# Nanobody mutations against a DUF4399 domain-containing protein

The target was a DUF4399 domain-containing protein.

Target sequence: MQRILPTLAGLLLASAATVTMAETAAPEGASVYFITPTDGATVSSPVTVQFGLDGMGVAPAGVERAATGHHHLLIDTDQLPAAGQPIPADEHHRHFGGGQTQTSLDLPPGKHTLQLVVGDHNHVPLSPSVASERITITVE

Starting nanobody, numbered sequentially rather than by an antibody scheme: EVQLVESGGGLVQTGDSLRLSCAASGSTVSLSEMAWFRQAPGKQRELVARVVPGVPPYYADFAKVRFTISRDTAKQTVYLQMSSLRPEDTAVYYCAVWADQLQYWGQGTQVTVSS

Computed backbone of the complex, before any changes:
Amino acid sequence: MQRILPTLAGLLLASAATVTMAETAAPEGASVYFITPTDGATVSSPVTVQFGLDGMGVAPAGVERAATGHHHLLIDTDQLPAAGQPIPADEHHRHFGGGQTQTSLDLPPGKHTLQLVVGDHNHVPLSPSVASERITITVE
Amino acid sequence: EVQLVESGGGLVQTGDSLRLSCAASGSTVSLSEMAWFRQAPGKQRELVARVVPGVPPYYADFAKVRFTISRDTAKQTVYLQMSSLRPEDTAVYYCAVWADQLQYWGQGTQVTVSS
Repeated sequence: MQRILPTLAGLLLASAATVTMAETAAPEGASVYFITPTDGATVSSPVTVQFGLDGMGVAPAGVERAATGHHHLLIDTDQLPAAGQPIPADEHHRHFGGGQTQTSLDLPPGKHTLQLVVGDHNHVPLSPSVASERITITVE
Repeated sequence: EVQLVESGGGLVQTGDSLRLSCAASGSTVSLSEMAWFRQAPGKQRELVARVVPGVPPYYADFAKVRFTISRDTAKQTVYLQMSSLRPEDTAVYYCAVWADQLQYWGQGTQVTVSS
């Protein structure tokens, strides 16, 4: 029954949930955090959100430089972006590839979660991931 | 809103060349980054090449010898020149643009390389 070998060629093609992006090592002790808002805050929209970064520098996307990255803001999502893949940039994953460290968010009334993740020059999460705590805010 | 239209795909033979084009249009676009991705059947979408103004182009390892990315900023257009094509380059090729905080994708153009 060695004629299943054509499926091995298919397996080679399908083997690949291939993580094709090289990962960038996180500097020891690097951390990302919210300057504002604080966890549990009640705020009005638009919400001012300010990002911090300790133990590494901010660089724009595309700039390959040791110990640097840029902020990605996760909104109302419960999963960190997949390792080895570019972080999405959509309504739940906001990208700050110019090296911006704050933004103004229009959010509807209610509870929302926010979390920060550092991406490398290719928008790929650092290894190990540099991510903030997930905070919950209430928008009135 | 940004709209992206890819063109230039097709069926070619091993060793052939193709030039893909992606034109951005619609609302005003601050084009800080443009890229080509590809997705072969049963595989995850993967970066091929990227341009950011003022930064040398980035290429995935499989692309850096055979492919060249370029942009025409005045036309808001990015190109992918592909040479020495191989059957493993068969995929749907997608253009991507990062505008502000969001990423926009084209519909994709099929490249098929026969042996």

All structures and binding outcomes were predicted by computer modelling of the interface, and none was measured.

## Candidate 1: V52T

V52T, in the binder's CDR2, came out behind the starting design in the prediction. Valine had grazed target A61 and G62, whereas threonine grazed only A61, and binder V55 now rested against target G62. Threonine swaps a methyl group for a hydroxyl, which may have suited this spot less well, though such faint contacts offered little explanation. The starting sequence remained the working design.

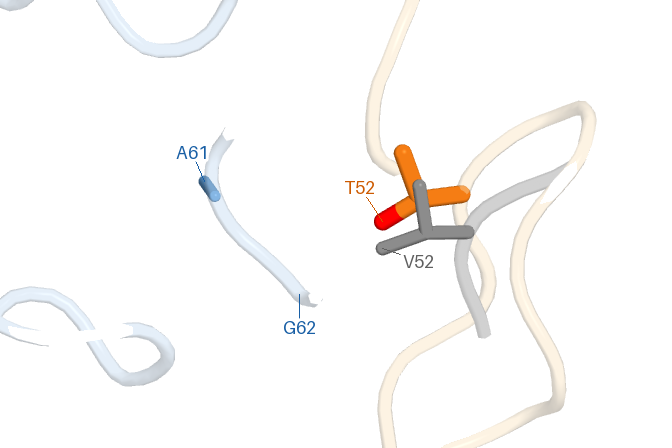
Binder V52T beside target A61 and G62, with the old side chain in gray, the new one in orange and target residues in blue. Here and below, any dashes link polar atoms that lie close in one sampled model; a bond that most other predictions lack is treated as absent in the text.

## Candidate 2: V55I and L102F

Together, V55I in CDR2 and L102F in CDR3 came out ahead in the prediction. Binder V55 had only brushed target G62 and V63, while the larger isoleucine settled against G62. F102 kept leucine's contact with target D90 and added R94, and binder Y58 gained contact with target H121.

An aromatic ring can lie favorably against arginine, which may have helped, but neither mutation was tested alone. Both entered the working design.

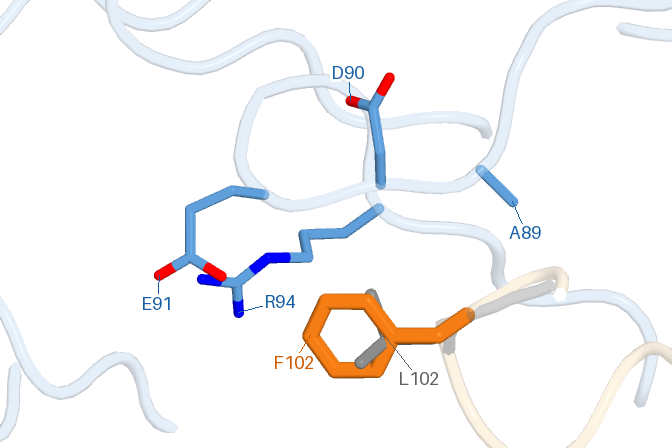
Binder L102F with target A89, D90, E91 and R94.

## Candidate 3: Q101D and F102L

The CDR3 pair Q101D and F102L fell far behind the working design. Binder Q101 had hydrogen-bonded to target R94 and T103, lain against R94 and F96, and paired its backbone with that of target H95. Binder F102 had rested on target D90 and R94.

The model could not place this candidate reliably, so its contacts were unknown. Aspartate is shorter than glutamine and has no side-chain hydrogen-bond donor, so it plausibly failed to sustain that network despite the nearby arginine. Losing the ring at 102 may have added to the cost. Neither mutation was kept.

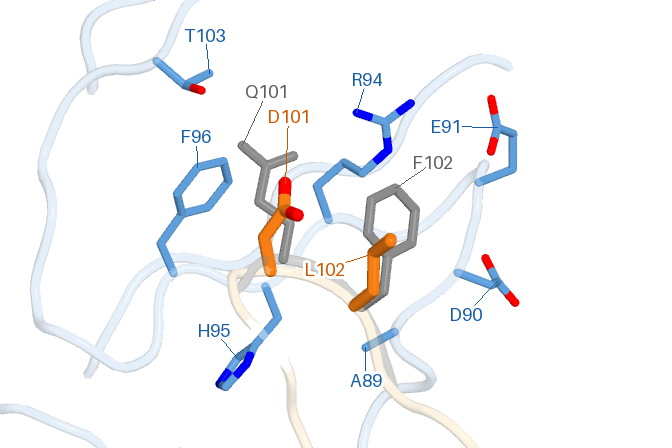
Binder Q101D and F102L laid onto the earlier design's pose, with target D90, R94, H95, F96 and T103.

## Candidate 4: Y58D and F102L

With Y58D in CDR2 and F102L in CDR3, the design came out far behind in the prediction. Binder Y58 had lain against target H121 and N122 and hydrogen-bonded to N122, but aspartate only skimmed N122. L102 contacted target D90 without reaching R94. Elsewhere, binder L47 lost target M21, and binder I55 shifted from target G62 to V63.

Removing both rings probably reduced the surface fitted against the target, although their effects could not be separated. The working design stayed as it was.

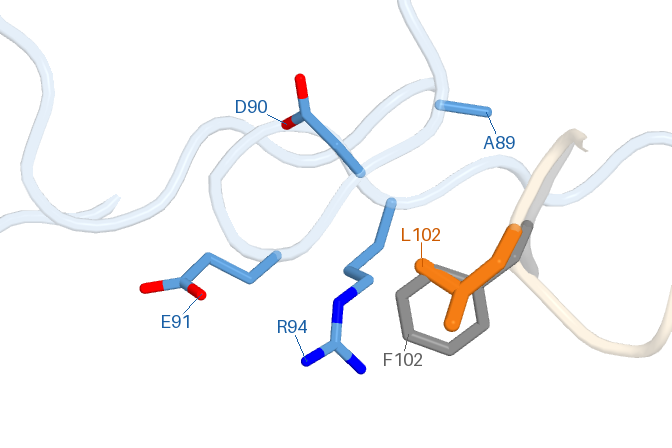
Binder F102L near target A89, D90, E91 and R94.

## Candidate 5: I55F and Q101S

The prediction put I55F with Q101S far behind. Binder I55 had sat against target G62, and Q101 had engaged target R94, H95, F96 and T103, but no dependable binding arrangement emerged for the new sequence. Serine may have been too short to replace glutamine, or phenylalanine too bulky beside target G62. Both were dropped.

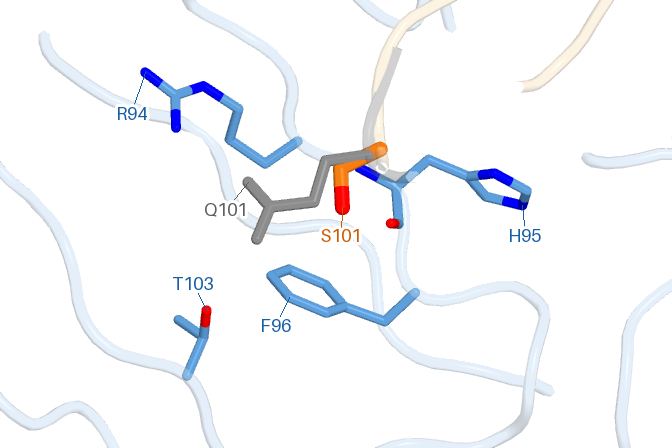
Binder Q101S superimposed on the earlier design's pose, with target R94, H95, F96 and T103.

## Candidate 6: E33Q and D100F

E33Q in CDR1, combined with D100F in CDR3, came out far behind. Binder E33 had pressed against target H123 and hydrogen-bonded to it, while D100 had only marginal contact with target H95. The candidate's placement was too uncertain to read new contacts from it.

Each mutation removed a negative charge. Glutamine might have been a poorer partner for the histidine, or the new ring might have disturbed CDR3. Neither was carried forward.

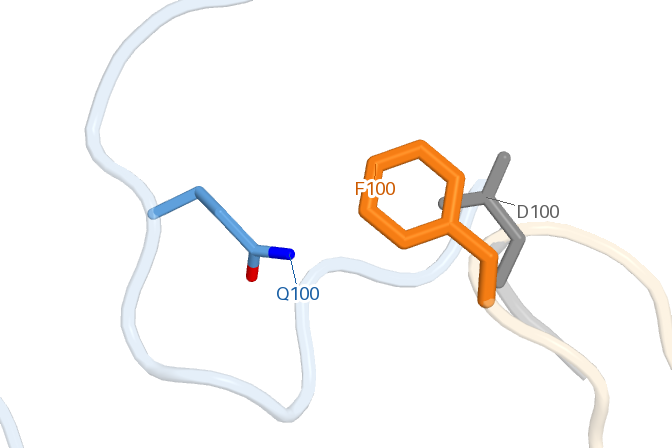
Binder D100F laid onto the earlier design's pose, beside target Q100.

## Candidate 7: Y58I

On its own, Y58I left the design far behind in the prediction. Tyrosine had covered target H121 and N122, whereas with isoleucine the model found no convincing position for the binder. This suggested that hydrophobicity was not enough at binder position 58, and that a branched side chain could not stand in for a flat ring. The working design kept Y58.

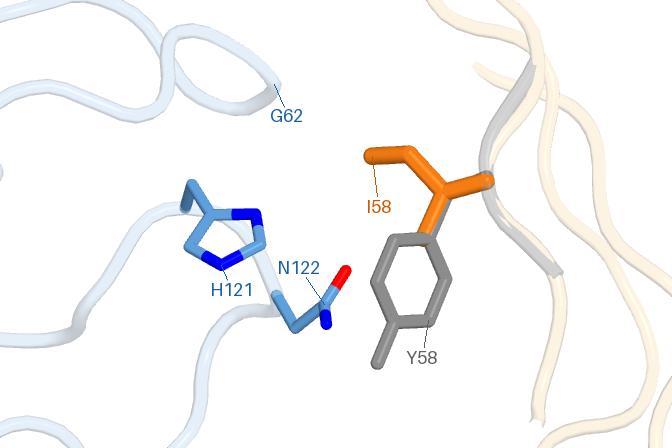
Binder Y58I overlaid on the earlier design's pose, with target G62, H121 and N122.

## Candidate 8: Q103M

The CDR3 mutation Q103M came out ahead of the working design. Both glutamine and methionine lay against target A89 and made a backbone-to-backbone hydrogen bond with it, so the contacts did not explain the gain. A flexible nonpolar side chain may simply have suited the alanine's surroundings better than an amide. M103 joined I55 and F102 in the working design.

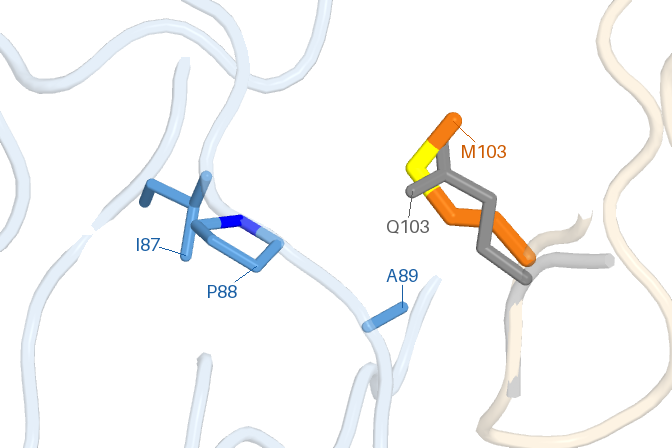
Binder Q103M alongside target I87, P88 and A89.

## Candidate 9: V52I and Y58F

Pairing V52I with Y58F in CDR2 moved the design ahead in the prediction. Binder V52 had brushed target A61, and isoleucine lightly touched G62 as well. F58 lay against target H121 and N122, just as tyrosine had.

Tyrosine's earlier hydrogen bond to target N122 was no longer evident in the working design, so its hydroxyl was probably dispensable. The small contact changes did not reveal which mutation supplied the gain. Both were adopted.

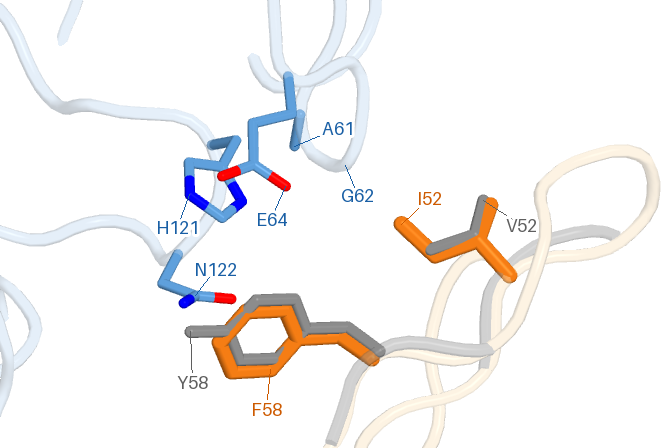
Binder Y58F and V52I with target A61, G62, E64, H121 and N122.

## Candidate 10: Q101D and F102L

Applied to the updated working design, Q101D and F102L again came out far behind. Binder Q101 had still been hydrogen-bonded to target R94, H95 and T103, with F102 against target D90 and R94. Once more the candidate could not be positioned with confidence. The intervening mutations evidently did not compensate for this pair, which was discarded.

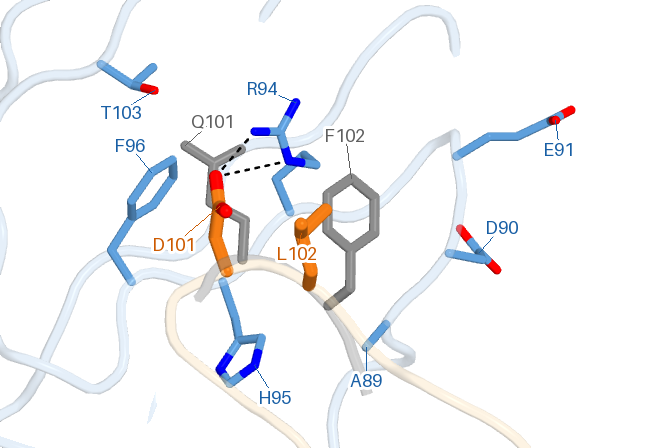
Binder Q101D and F102L among target D90, R94, H95, F96 and T103.

## Candidate 11: I52Q

I52Q landed far behind in the prediction. In place of isoleucine's light contacts with target A61 and G62, glutamine formed a hydrogen bond to the A61 backbone. Meanwhile, binder R50 lost its contact with target G62.

The new bond may not have repaid that loss and the cost of taking an amide out of water. As with threonine earlier, a polar side chain fared worse here than the nonpolar one it replaced. I52 stayed.

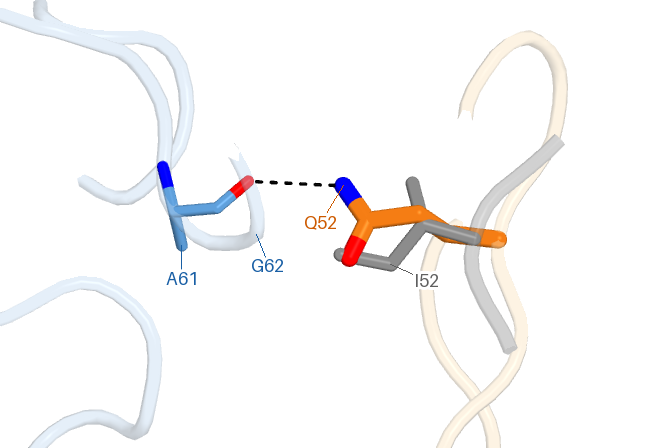
Binder I52Q next to target A61 and G62.

## Candidate 12: F58K and M103I

The candidate carrying F58K and M103I trailed far behind the working design. Where phenylalanine had rested on target H121 and N122, lysine only skimmed those residues and E64. Binder R50 also lost target G62.

I103 preserved methionine's contact and backbone hydrogen bond with target A89. The visible losses therefore pointed toward position 58, although a cost from isoleucine could not be excluded. Neither mutation was retained.

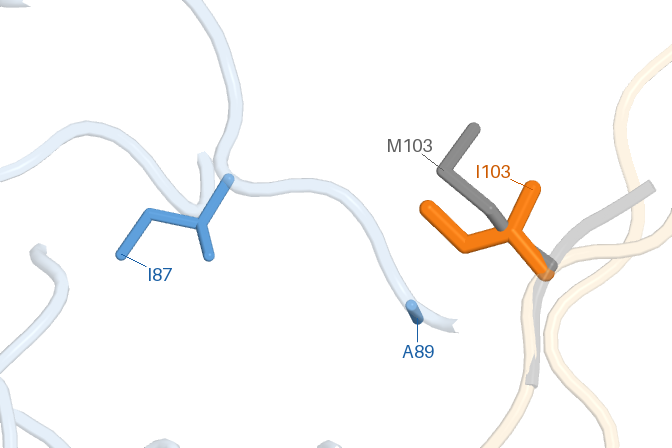
Binder M103I beside target I87 and A89.

## Candidate 13: F58T

In the prediction, F58T came out far behind. Threonine made no consistent contact with the target, giving up the ring's fit against target H121 and N122. Binder R50 gained a hydrogen bond to the target H121 backbone but lost contact with G62. Threonine was probably too small to span this surface, and F58 remained in the working design.

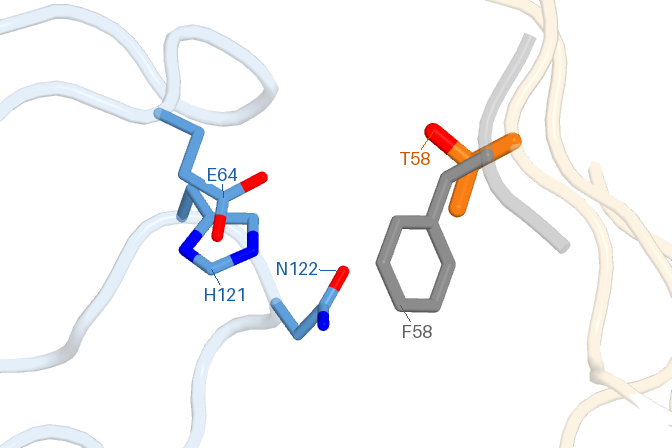
Binder F58T with target E64, H121 and N122.

## Candidate 14: I55P and F58L

I55P and F58L together put the design far behind. Binder I55 had contacted target G62, and F58 target H121 and N122, but the new sequence yielded no trustworthy complex for comparison. Proline may have altered the CDR2 backbone, and leucine lacks a flat aromatic face. Either could have been responsible, and both were set aside.

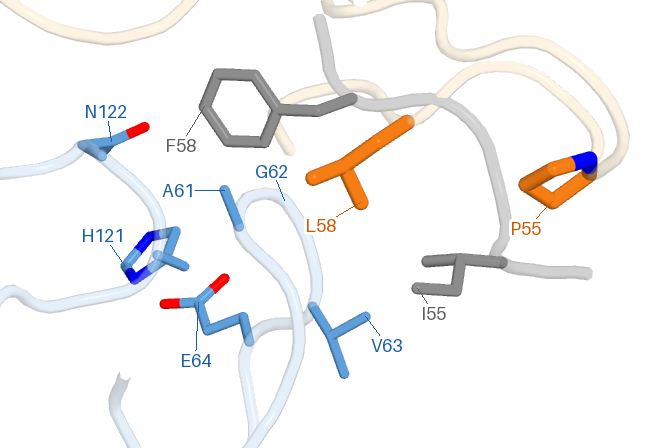
Binder F58L and I55P with target A61, G62, V63, E64, H121 and N122.

## Candidate 15: I52L and F58K

The combination of I52L and F58K came out far behind in the prediction. L52 grazed target A61 and G62 much as isoleucine had. K58 traded the ring's contacts with target H121 and N122 for a salt bridge to target E64, and binder R50 again lost target G62.

The charge pair apparently did not make up for the missing ring, though leucine's share of the result was not isolated. The working design was unchanged.

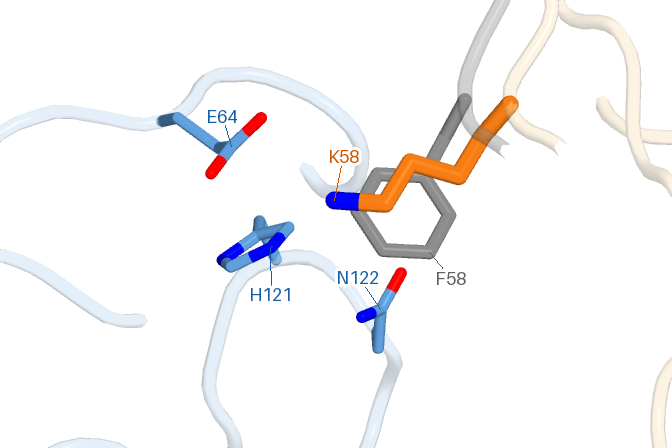
Binder F58K near target E64, H121 and N122.

## The final design

Candidate 9 was the best overall and came out far ahead of the start in the prediction. It carried V52I, V55I, Y58F, L102F and Q103M, and its interface was modelled with moderate confidence.

Final sequence: EVQLVESGGGLVQTGDSLRLSCAASGSTVSLSEMAWFRQAPGKQRELVARVIPGIPPFYADFAKVRFTISRDTAKQTVYLQMSSLRPEDTAVYYCAVWADQFMYWGQGTQVTVSS

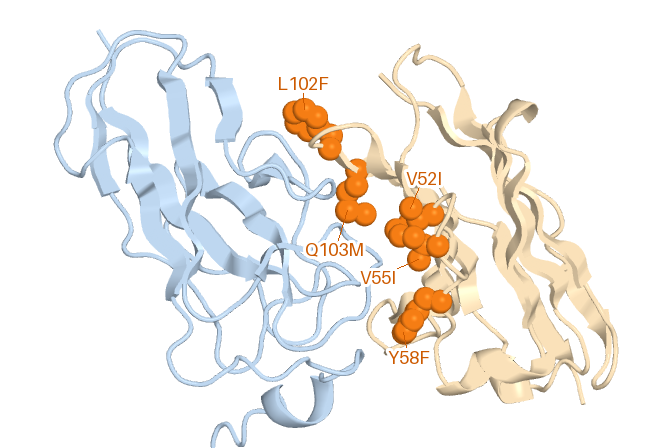
The whole final complex, with the target in pale blue, the binder in pale orange and side chains that differ from the start as orange spheres.

## What the predictions favored

In CDR2, the predictions favored an aromatic ring at binder position 58, against target H121 and N122. Tyrosine and phenylalanine both served, while every candidate with another residue there fell far behind. Nearby, the best design had nonpolar isoleucines at 52 and 55, facing the target's A61 and G62 loop, although each arrived with another mutation.

In CDR3, they favored glutamine at 101, hydrogen-bonded to target R94 and T103 and paired through its backbone with H95. Its shorter replacements were only tested alongside other mutations. Phenylalanine at 102, against target D90 and R94, was likewise never isolated, whereas methionine at 103, beside target A89, helped on its own.

The final interface also included binder E33 and W98 against target H123, and binder R50 hydrogen-bonded to target H121 and N122. Framework residues F37, Q44 and L47 met target P86, Q85 and M21, respectively. Of these binder positions only 33 was varied, in a pair that fell far behind.

The predictions argued against removing the ring at 58, placing a polar side chain at 52 and, less certainly, shortening Q101. They favored keeping close nonpolar and aromatic contact in CDR2 over exchanging it for a new hydrogen bond or salt bridge.